# Shaping a nanobody against a Staphylococcaceae hydrolase

The nanobody covers a patch of a Staphylococcaceae hydrolase where the C-terminal helix, nearby strands and the N-terminus meet. The patch is largely hydrophobic, with charged residues in the adjoining loops. All structures and outcomes here come from computation, not from measurement.

Target sequence: MNLQCVVTDMDGTFLDSRSQFDREAFRRLKGRCEEKGIRFAFCTGKQCDRVVKILNGLERDAYIVGDSATRIQFNGDNIWSQTFDRQLGLLLIQRLQQIDLAQTIIACTEKSAYVLNQINESERQIVHGSYETVTYINQFDEIQEDFLKITVHDPKQQCFEHVEKIKDFEEQLYVVASEAAWIDITAKDVDKGKTIQRLQQLLGCSQDSTIAFGDGLNDVALFNAAGIKVAMDNAYPELKRKADLIARDNNHNGVIHTLNVLLDLER

Starting nanobody: EVQLVESGGGLVQPGRSLTLSCAASGFSIGNWIMGWYRQAPGKQRELVAAIVDTFLIYADSVKGRFTISRDNAKNSIYLQMNSLRPEDTALYYCAAYLLSEYRLYWGQGTQVTVSS

Predicted structure:
């Protein structure tokens, strides 16, 4: 097997339902990959700083494609990012506030994730599940930077309906409802697949030498960059239909298990 | 019930060719890791070839001589064995691995004997 690159989503894929992973099993897998020259990348909606906190040292010499694939980080260095215009982002935020005030809007720049002071405690906990560097503000026009992304958490789980109300922004932005509770908005022509293709060019890895793991609808784009497409058993049915393999679910170590099986076949 | 049935084995002279077939029933092979193993008398079972969608894995001893393939419509995999050698003499097994179930299934095997 001529595998050169492993790419995995985090929530619902690499991480279990408690946002944890088997550290010892991953350390051993990482060593096996390094011996064979196989590169490892995490591709996630999570803020890069949050990924570093979760991995707590095991991110060393792995790539973090974070903030919904809007930047690539390696060993603490931002090696690529893509933003969109501040004024366009503020217009989008106004539209989102008109849809439903119960939505939590998270406006992300290269510096911080920004949320309103008024969000309730359950929403604060949701935010800190995905974001490590968070700034609380009174209004979004306090943000003086261009945006990496704007994302929405909807406790009512109506994102598939609400995303239709901002479809006109698709002419300038990439808009996706990744789950019933989440909408992600990034620069035009940024998605998990395209950013992984950029990483592949940087590394000299081909699509045919890449395996990808995912569970969500935004992982359809990730599969476009992979030669082996692996859906988790807990994945959305549409993603499973596009997959080459079905792994054990995220609560049964599906990513690490699948990779170890594939590496064992070469013995 | 999951079943794997190998066929195509036999006695052949060195340098000749054989094609092994494995028909699967009780499941669709599309999302499974499929492969061929062999076991010579007194030796451990060893991987010959495996197929994961478009990814092909071959033992070093058979590279360039053997080709694994699959036909999802016939729910079957094949092993084309060219330039056969006496050391290829073994019982050849079809294997199927279902990752989501952590299940490995074997066929009964088909004998390949390469001799003058």
């Amino acid at each position: 097997m001529n595998l050169q690159c492993v790419v995995t989503d985090m929530d619902g894929t690499f991480l279990d339902s408690r946002s944890q992973f088997d550290r010892e099993a991953f350390r051993r897998l990482k060593g096996r990959c390094e011996e064979k020259g196989i590169r490892f990348a995490f591709c996630t909606g999570k803020q890069c700083d949050r990924v570093v906190k979760i991995l707590n040292g095991l991110e060393r010499d792995a790539y973090i494609v974070g903030d919904s694939a809007t930047r690539i980080q390696f060993n603490g260095d931002n090696i690529w990012s893509q933003t969109f215009d501040r004024q366009l982002g503020l217009l989008l935020i106004q539209r989102l506030q008109q849809i439903d005030l119960a939505q939590t809007i998270i406006a992300c720049t290269e510096k911080s994730a920004y949320v309103l002071n008024q969000i309730n405690e359950s929403e604060r906990q949701i935010v800190h599940g995905s974001y490590e560097t968070v700034t609380y503000i009174n209004q979004f026009d306090e943000i003086q930077e261009d945006f990496l992304k704007i994302t929405v958490h909807d406790p009512k789980q109506q994102c598939f309906e609400h995303v239709e109300k901002i479809k006109d922004f698709e002419e300038q932005l990439y808009v996706v409802a990744s789950e019933a509770a989440w909408i992600d908005i990034t620069a035009k022509d940024v998605d998990k697949g395209k950013t992984i293709q950029r990483l592949q060019q940087l590394l000299g890895c081909s699509q045919d030498s890449t395996i990808a793991f995912g569970d969500g609808l935004n992982d359809v784009a990730l599969f476009n960059a992979a030669g082996i497409k692996v859906a988790m058993d807990n994945a959305y049915p549409e993603l499973k239909r596009k997959a080459d393999l079905i792994a054990r679910d995220n609560n049964h170590n599906g990513v690490i298990h699948t990779l170890n099986v594939l590496l064992d076949l070469e013995r | 019930e999951v079943q794997l049935v190998e066929s195509g084995g036999g006695l052949v002279q060195p340098g000749r060719s054989l094609t092994l077939s494995c028909a699967a029933s009780g499941f669709s092979i599309g999302n499974w890791i499929m492969g061929w193993y062999r076991q010579a008398p007194g030796k451990q079972r060893e991987l010959v070839a495996a197929i994961v969608d478009t990814f092909l894995i071959y033992a070093d001893s058979v590279k360039g001589r053997f080709t694994i393939s699959r036909d999802n419509a016939k729910n079957s995999i094949y092993l084309q064995m060219n330039s056969l050698r006496p050391e290829d003499t073994a019982l050849y097994y079809c294997a199927a691995y279902l990752l989501s179930e952590y299940r490995l299934y074997w066929g009964q095997g088909t004998q390949v004997t390469v001799s003058s």

Numbering runs sequentially along each chain, not by an antibody scheme. Each trial makes one replacement in the template, the best design so far.

## CDR2 and the target's N-terminus

Q: How does I57L fare against the template?

A: It is predicted to fare worse. Binder Ile57 rests against the target's Met1 and Leu265. With leucine the complex cannot be modelled reliably, so no new contacts explain the loss. Ile57 stays.

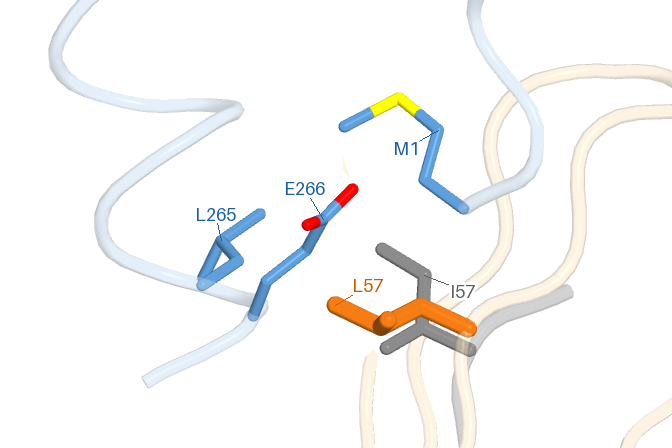
I57L beside target Met1, Leu265 and Glu266, with the old side chain gray, the new one orange and the target's residues blue. In every panel, a dashed line is a polar contact in that particular model; the text counts only contacts that most of the models share.

Q: Does F55W impair binding?

A: No, predicted binding improves greatly. Binder Phe55 touches target Met1, Asp208 and Ile228. Tryptophan keeps Met1 and Ile228, reaches Leu3 and Ile211, and hydrogen-bonds to the Asp208 backbone. Its larger ring probably fills this hydrophobic site better, while supplying an NH that phenylalanine lacks. Trp55 joins the template.

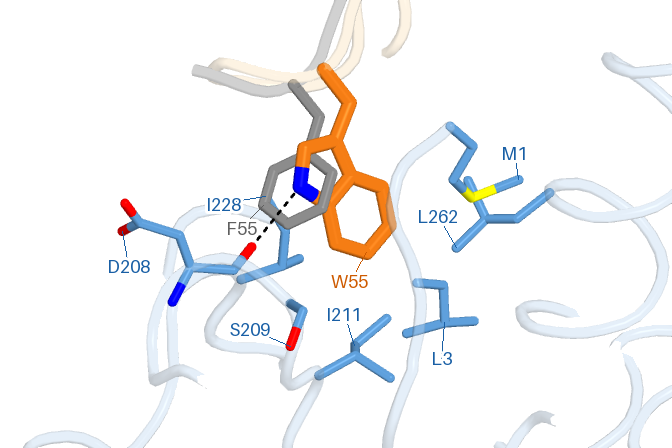
F55W among target Met1, Leu3, Asp208, Ile211 and Ile228.

## CDR1 and the hydrophobic patch

Q: Is the I33G variant predicted to be the better binder?

A: No, it is predicted to be far worse. Binder Ile33 only grazes target Leu245, Val261, Leu262 and Leu265, yet glycine leaves the nanobody without a dependable placement. Isoleucine may support the shape of the binding loops, and it stays.

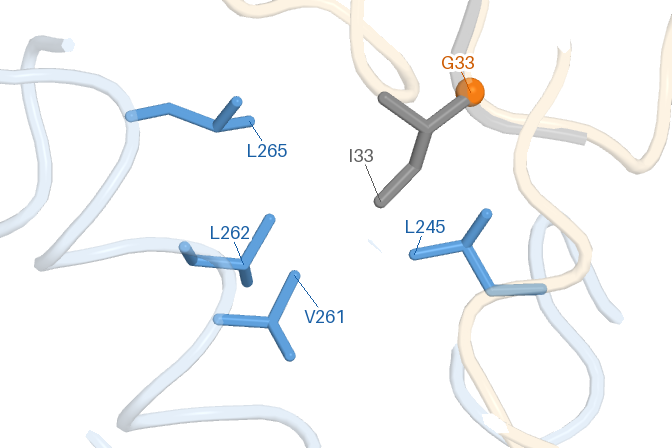
I33G laid onto the template's pose, near target Leu245, Val261, Leu262 and Leu265.

Q: Would W32L make binding worse or better?

A: Neither, in the prediction. Binder Trp32 brushes target Leu245, and leucine sits just as lightly against Asp244 and Leu245. Elsewhere, binder Tyr97 loses its hydrogen bond to target His257 at no evident cost. The template keeps Trp32.

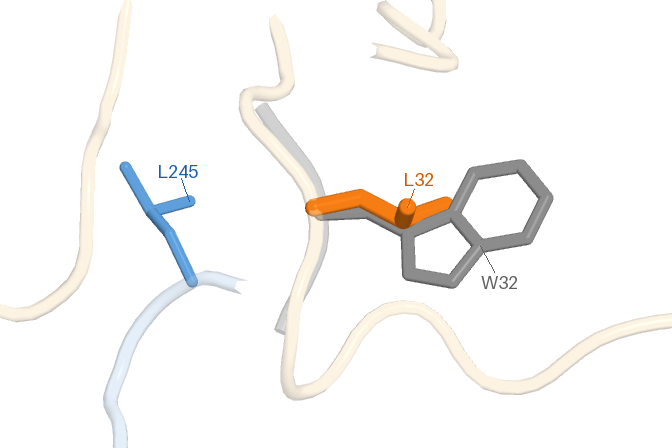
W32L beside target Leu245.

## The strands and adjoining loops

Q: Would the D53F variant bind more weakly than the template, or more strongly?

A: Probably neither; predicted binding is roughly equal. Binder Asp53 touches target Ile228 and the similarly charged Asp244. Phenylalanine removes that repulsion and still touches Asp244, but loses Ile228, so the effects may cancel. Asp53 stays.

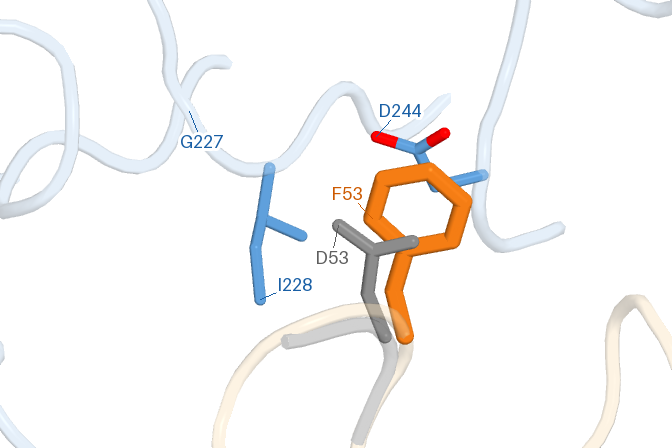
D53F near target Gly227, Ile228 and Asp244.

Q: Does the S100E variant outperform the template?

A: No, it is predicted to underperform. Binder Ser100 forms a hydrogen bond with target Ile246, backbone to backbone. Glutamate still touches Ile246, but trades that bond for one from its backbone to Arg248 and brings a negative charge near Asp233. The lost pairing, the repulsion or both could be responsible. Ser100 stays.

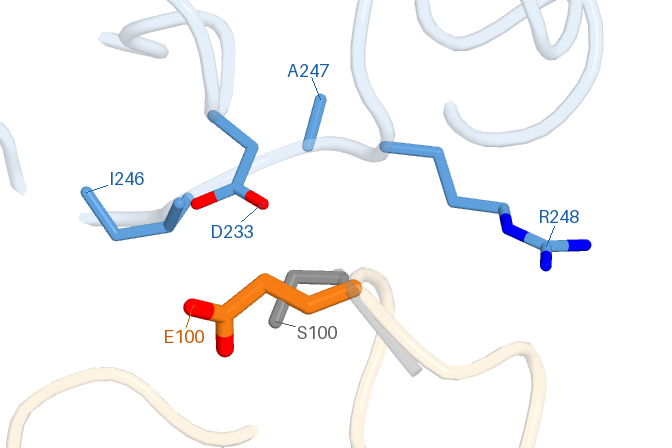
S100E near target Asp233, Ile246 and Arg248.

Q: How does T54I compare with the template?

A: It fares better in the prediction. Binder Thr54 scarcely reaches target Ile228, whereas isoleucine settles against Asp208, Gly227 and Ile228. The extra nonpolar contact is a likely reason. Meanwhile, the hydrogen bond to target His257 passes from binder Tyr97 to Tyr102. Ile54 is carried forward.

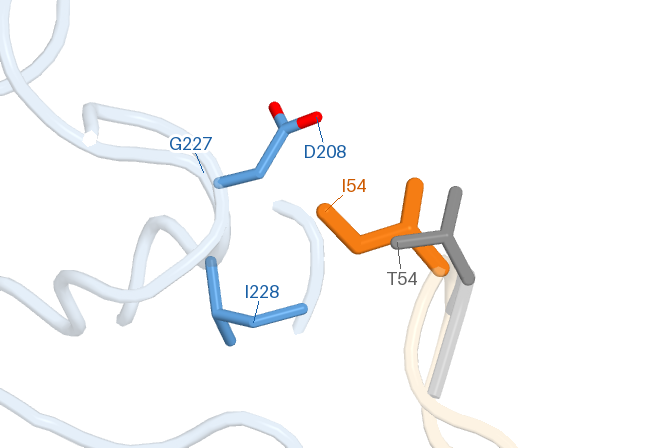
T54I beside target Asp208, Gly227 and Ile228.

## Along the target's C-terminal helix

Q: Does I57V impair binding?

A: No, predicted binding is left intact. Like binder Ile57, valine touches target Met1 and Leu265, suggesting that the extra carbon is dispensable. The bond to target His257 shifts back to binder Tyr97. The template keeps Ile57.

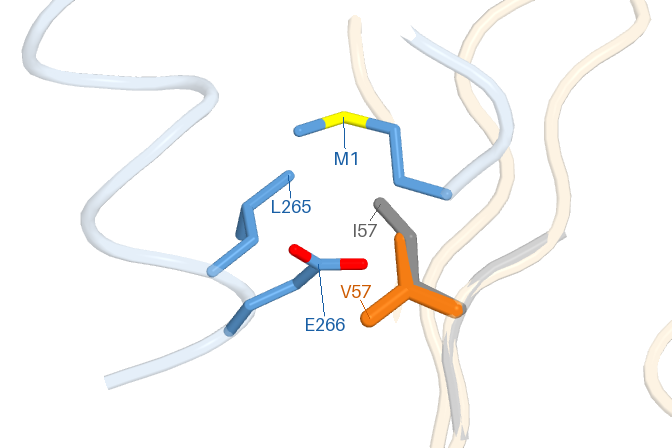
I57V near target Met1, Leu265 and Glu266.

Q: Is the I33D variant predicted to be the better binder?

A: No, its predicted binding is far worse. Binder Ile33 lies at the fringe of target Leu245, Val261, Leu262 and Leu265, and aspartate yields no trustworthy arrangement of the complex. Losing hydrophobic bulk seems costly, as with glycine, and a charge probably suits these surroundings poorly. Ile33 stays.

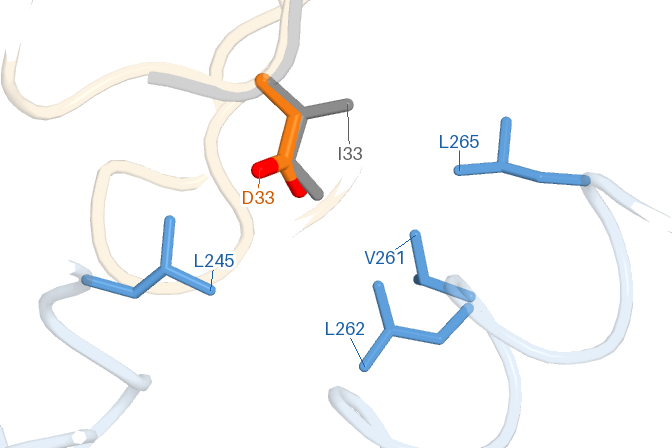
I33D laid onto the template's pose, near target Leu245, Val261, Leu262 and Leu265.

Q: Would Y102D make binding worse or better?

A: Better, as modelled. Binder Tyr102 lies against target Arg248 and His257, hydrogen-bonding to His257 and the His252 backbone. Aspartate gives up the His252 bond, keeps the other contacts and adds a salt bridge to Arg248. That charge pairing plausibly explains the gain. Asp102 enters the template.

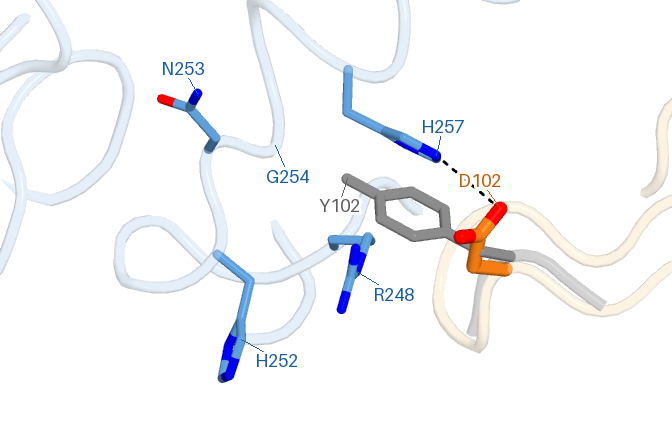
Y102D near target Arg248, His252 and His257.

## Around the target's Asp244 and Leu245

Q: Would the D53N variant bind more weakly or more strongly?

A: It is expected to bind about equally. Asparagine turns binder Asp53's repulsion with target Asp244 into a hydrogen bond, but loses contact with Ile228. As with phenylalanine, removing the charge brings no clear benefit. Asp53 stays.

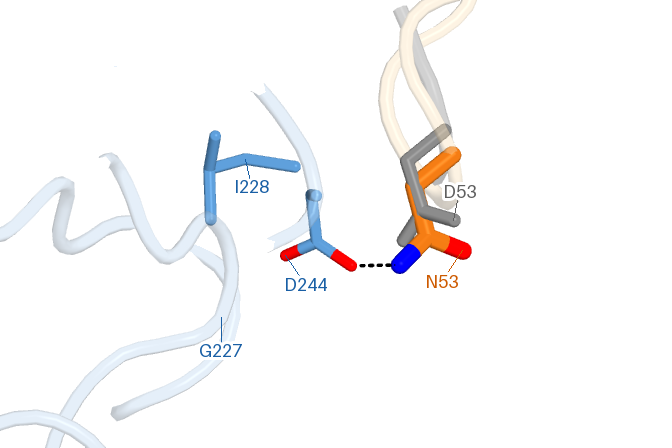
D53N near target Gly227, Ile228 and Asp244.

Q: Does the W32Y variant outperform the template?

A: No, predicted performance is on par. Either ring at binder position 32 only skims target Leu245. Together with the leucine result, this suggests a side chain that contributes little to the interface. Trp32 stays.

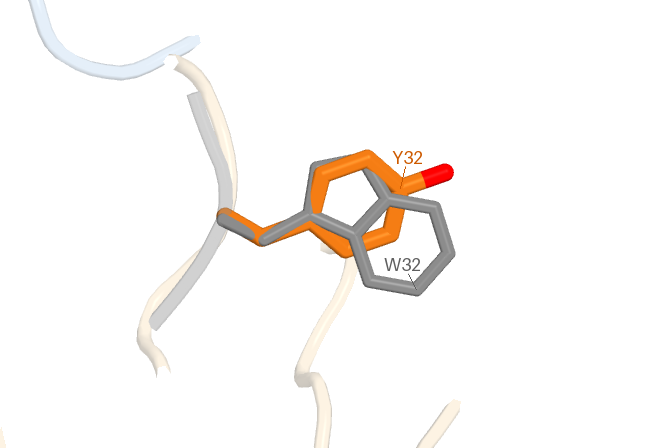
W32Y, with no target residue close enough to be drawn.

## Where the target's termini meet

Q: How does W55Y fare against the template?

A: It is predicted to fare worse. Tyrosine keeps binder Trp55's contacts with target Met1, Leu3 and Ile228, but loses Asn2, Ser209, Ile211 and the bond to the Asp208 backbone. A new hydrogen bond to target Glu266 apparently cannot compensate. Like phenylalanine, tyrosine seems too small to fill the site. Trp55 stays.

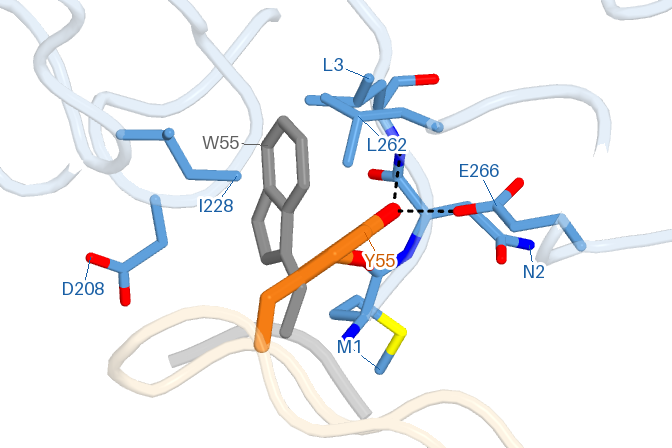
W55Y among target Met1, Leu3, Asp208, Ile228 and Glu266.

Q: Does I57Y impair binding?

A: No, computed binding is about unchanged. Binder Ile57 touches target Met1, Leu265 and Glu266, and tyrosine keeps the latter two. Binder Trp55 also loses Met1, but the backbone of binder Leu56 gains a hydrogen bond to target Asn2, perhaps offsetting the losses. Ile57 stays.

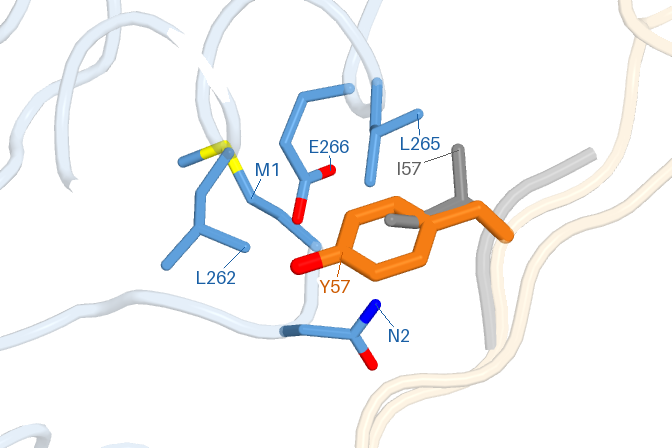
I57Y near target Met1, Asn2, Leu265 and Glu266.

## What this target wants

The best design combines T54I, F55W and Y102D. It has a confidently modelled interface and is predicted to bind far better than the starting nanobody.

Final sequence: EVQLVESGGGLVQPGRSLTLSCAASGFSIGNWIMGWYRQAPGKQRELVAAIVDIWLIYADSVKGRFTISRDNAKNSIYLQMNSLRPEDTALYYCAAYLLSEDRLYWGQGTQVTVSS

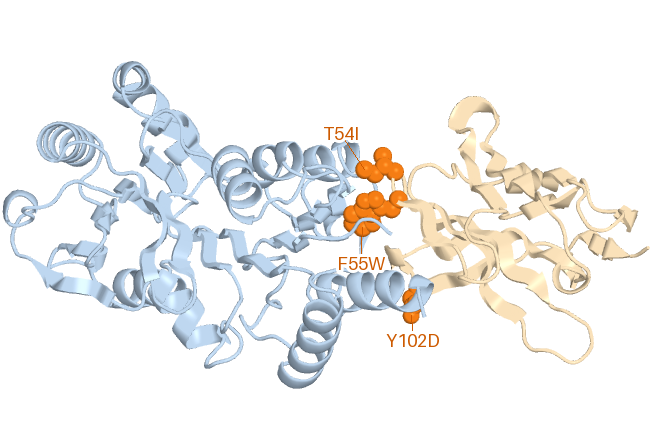
The final complex, with the target pale blue, the binder pale orange and the side chains that differ from the start as orange spheres.

In the binder's CDR2, the predictions favor hydrophobic bulk around target Ile228: isoleucine at position 54, and tryptophan at 55, which also bonds to the target's backbone. In CDR3, they favor aspartate at 102, opposite target Arg248, and serine at 100, paired with the backbone of target Ile246. Binder Tyr97 and Leu99 cover target Val261, though neither is varied here.

The predictions also favor keeping binder Ile33, despite its light contacts. Other binder positions are more forgiving: 32 accepts leucine or tyrosine, 53 phenylalanine or asparagine, and 57 valine or tyrosine. The replacements to avoid are glycine or aspartate at 33, a smaller ring at 55, leucine at 57, and glutamate at 100, close to the target's acidic Asp233.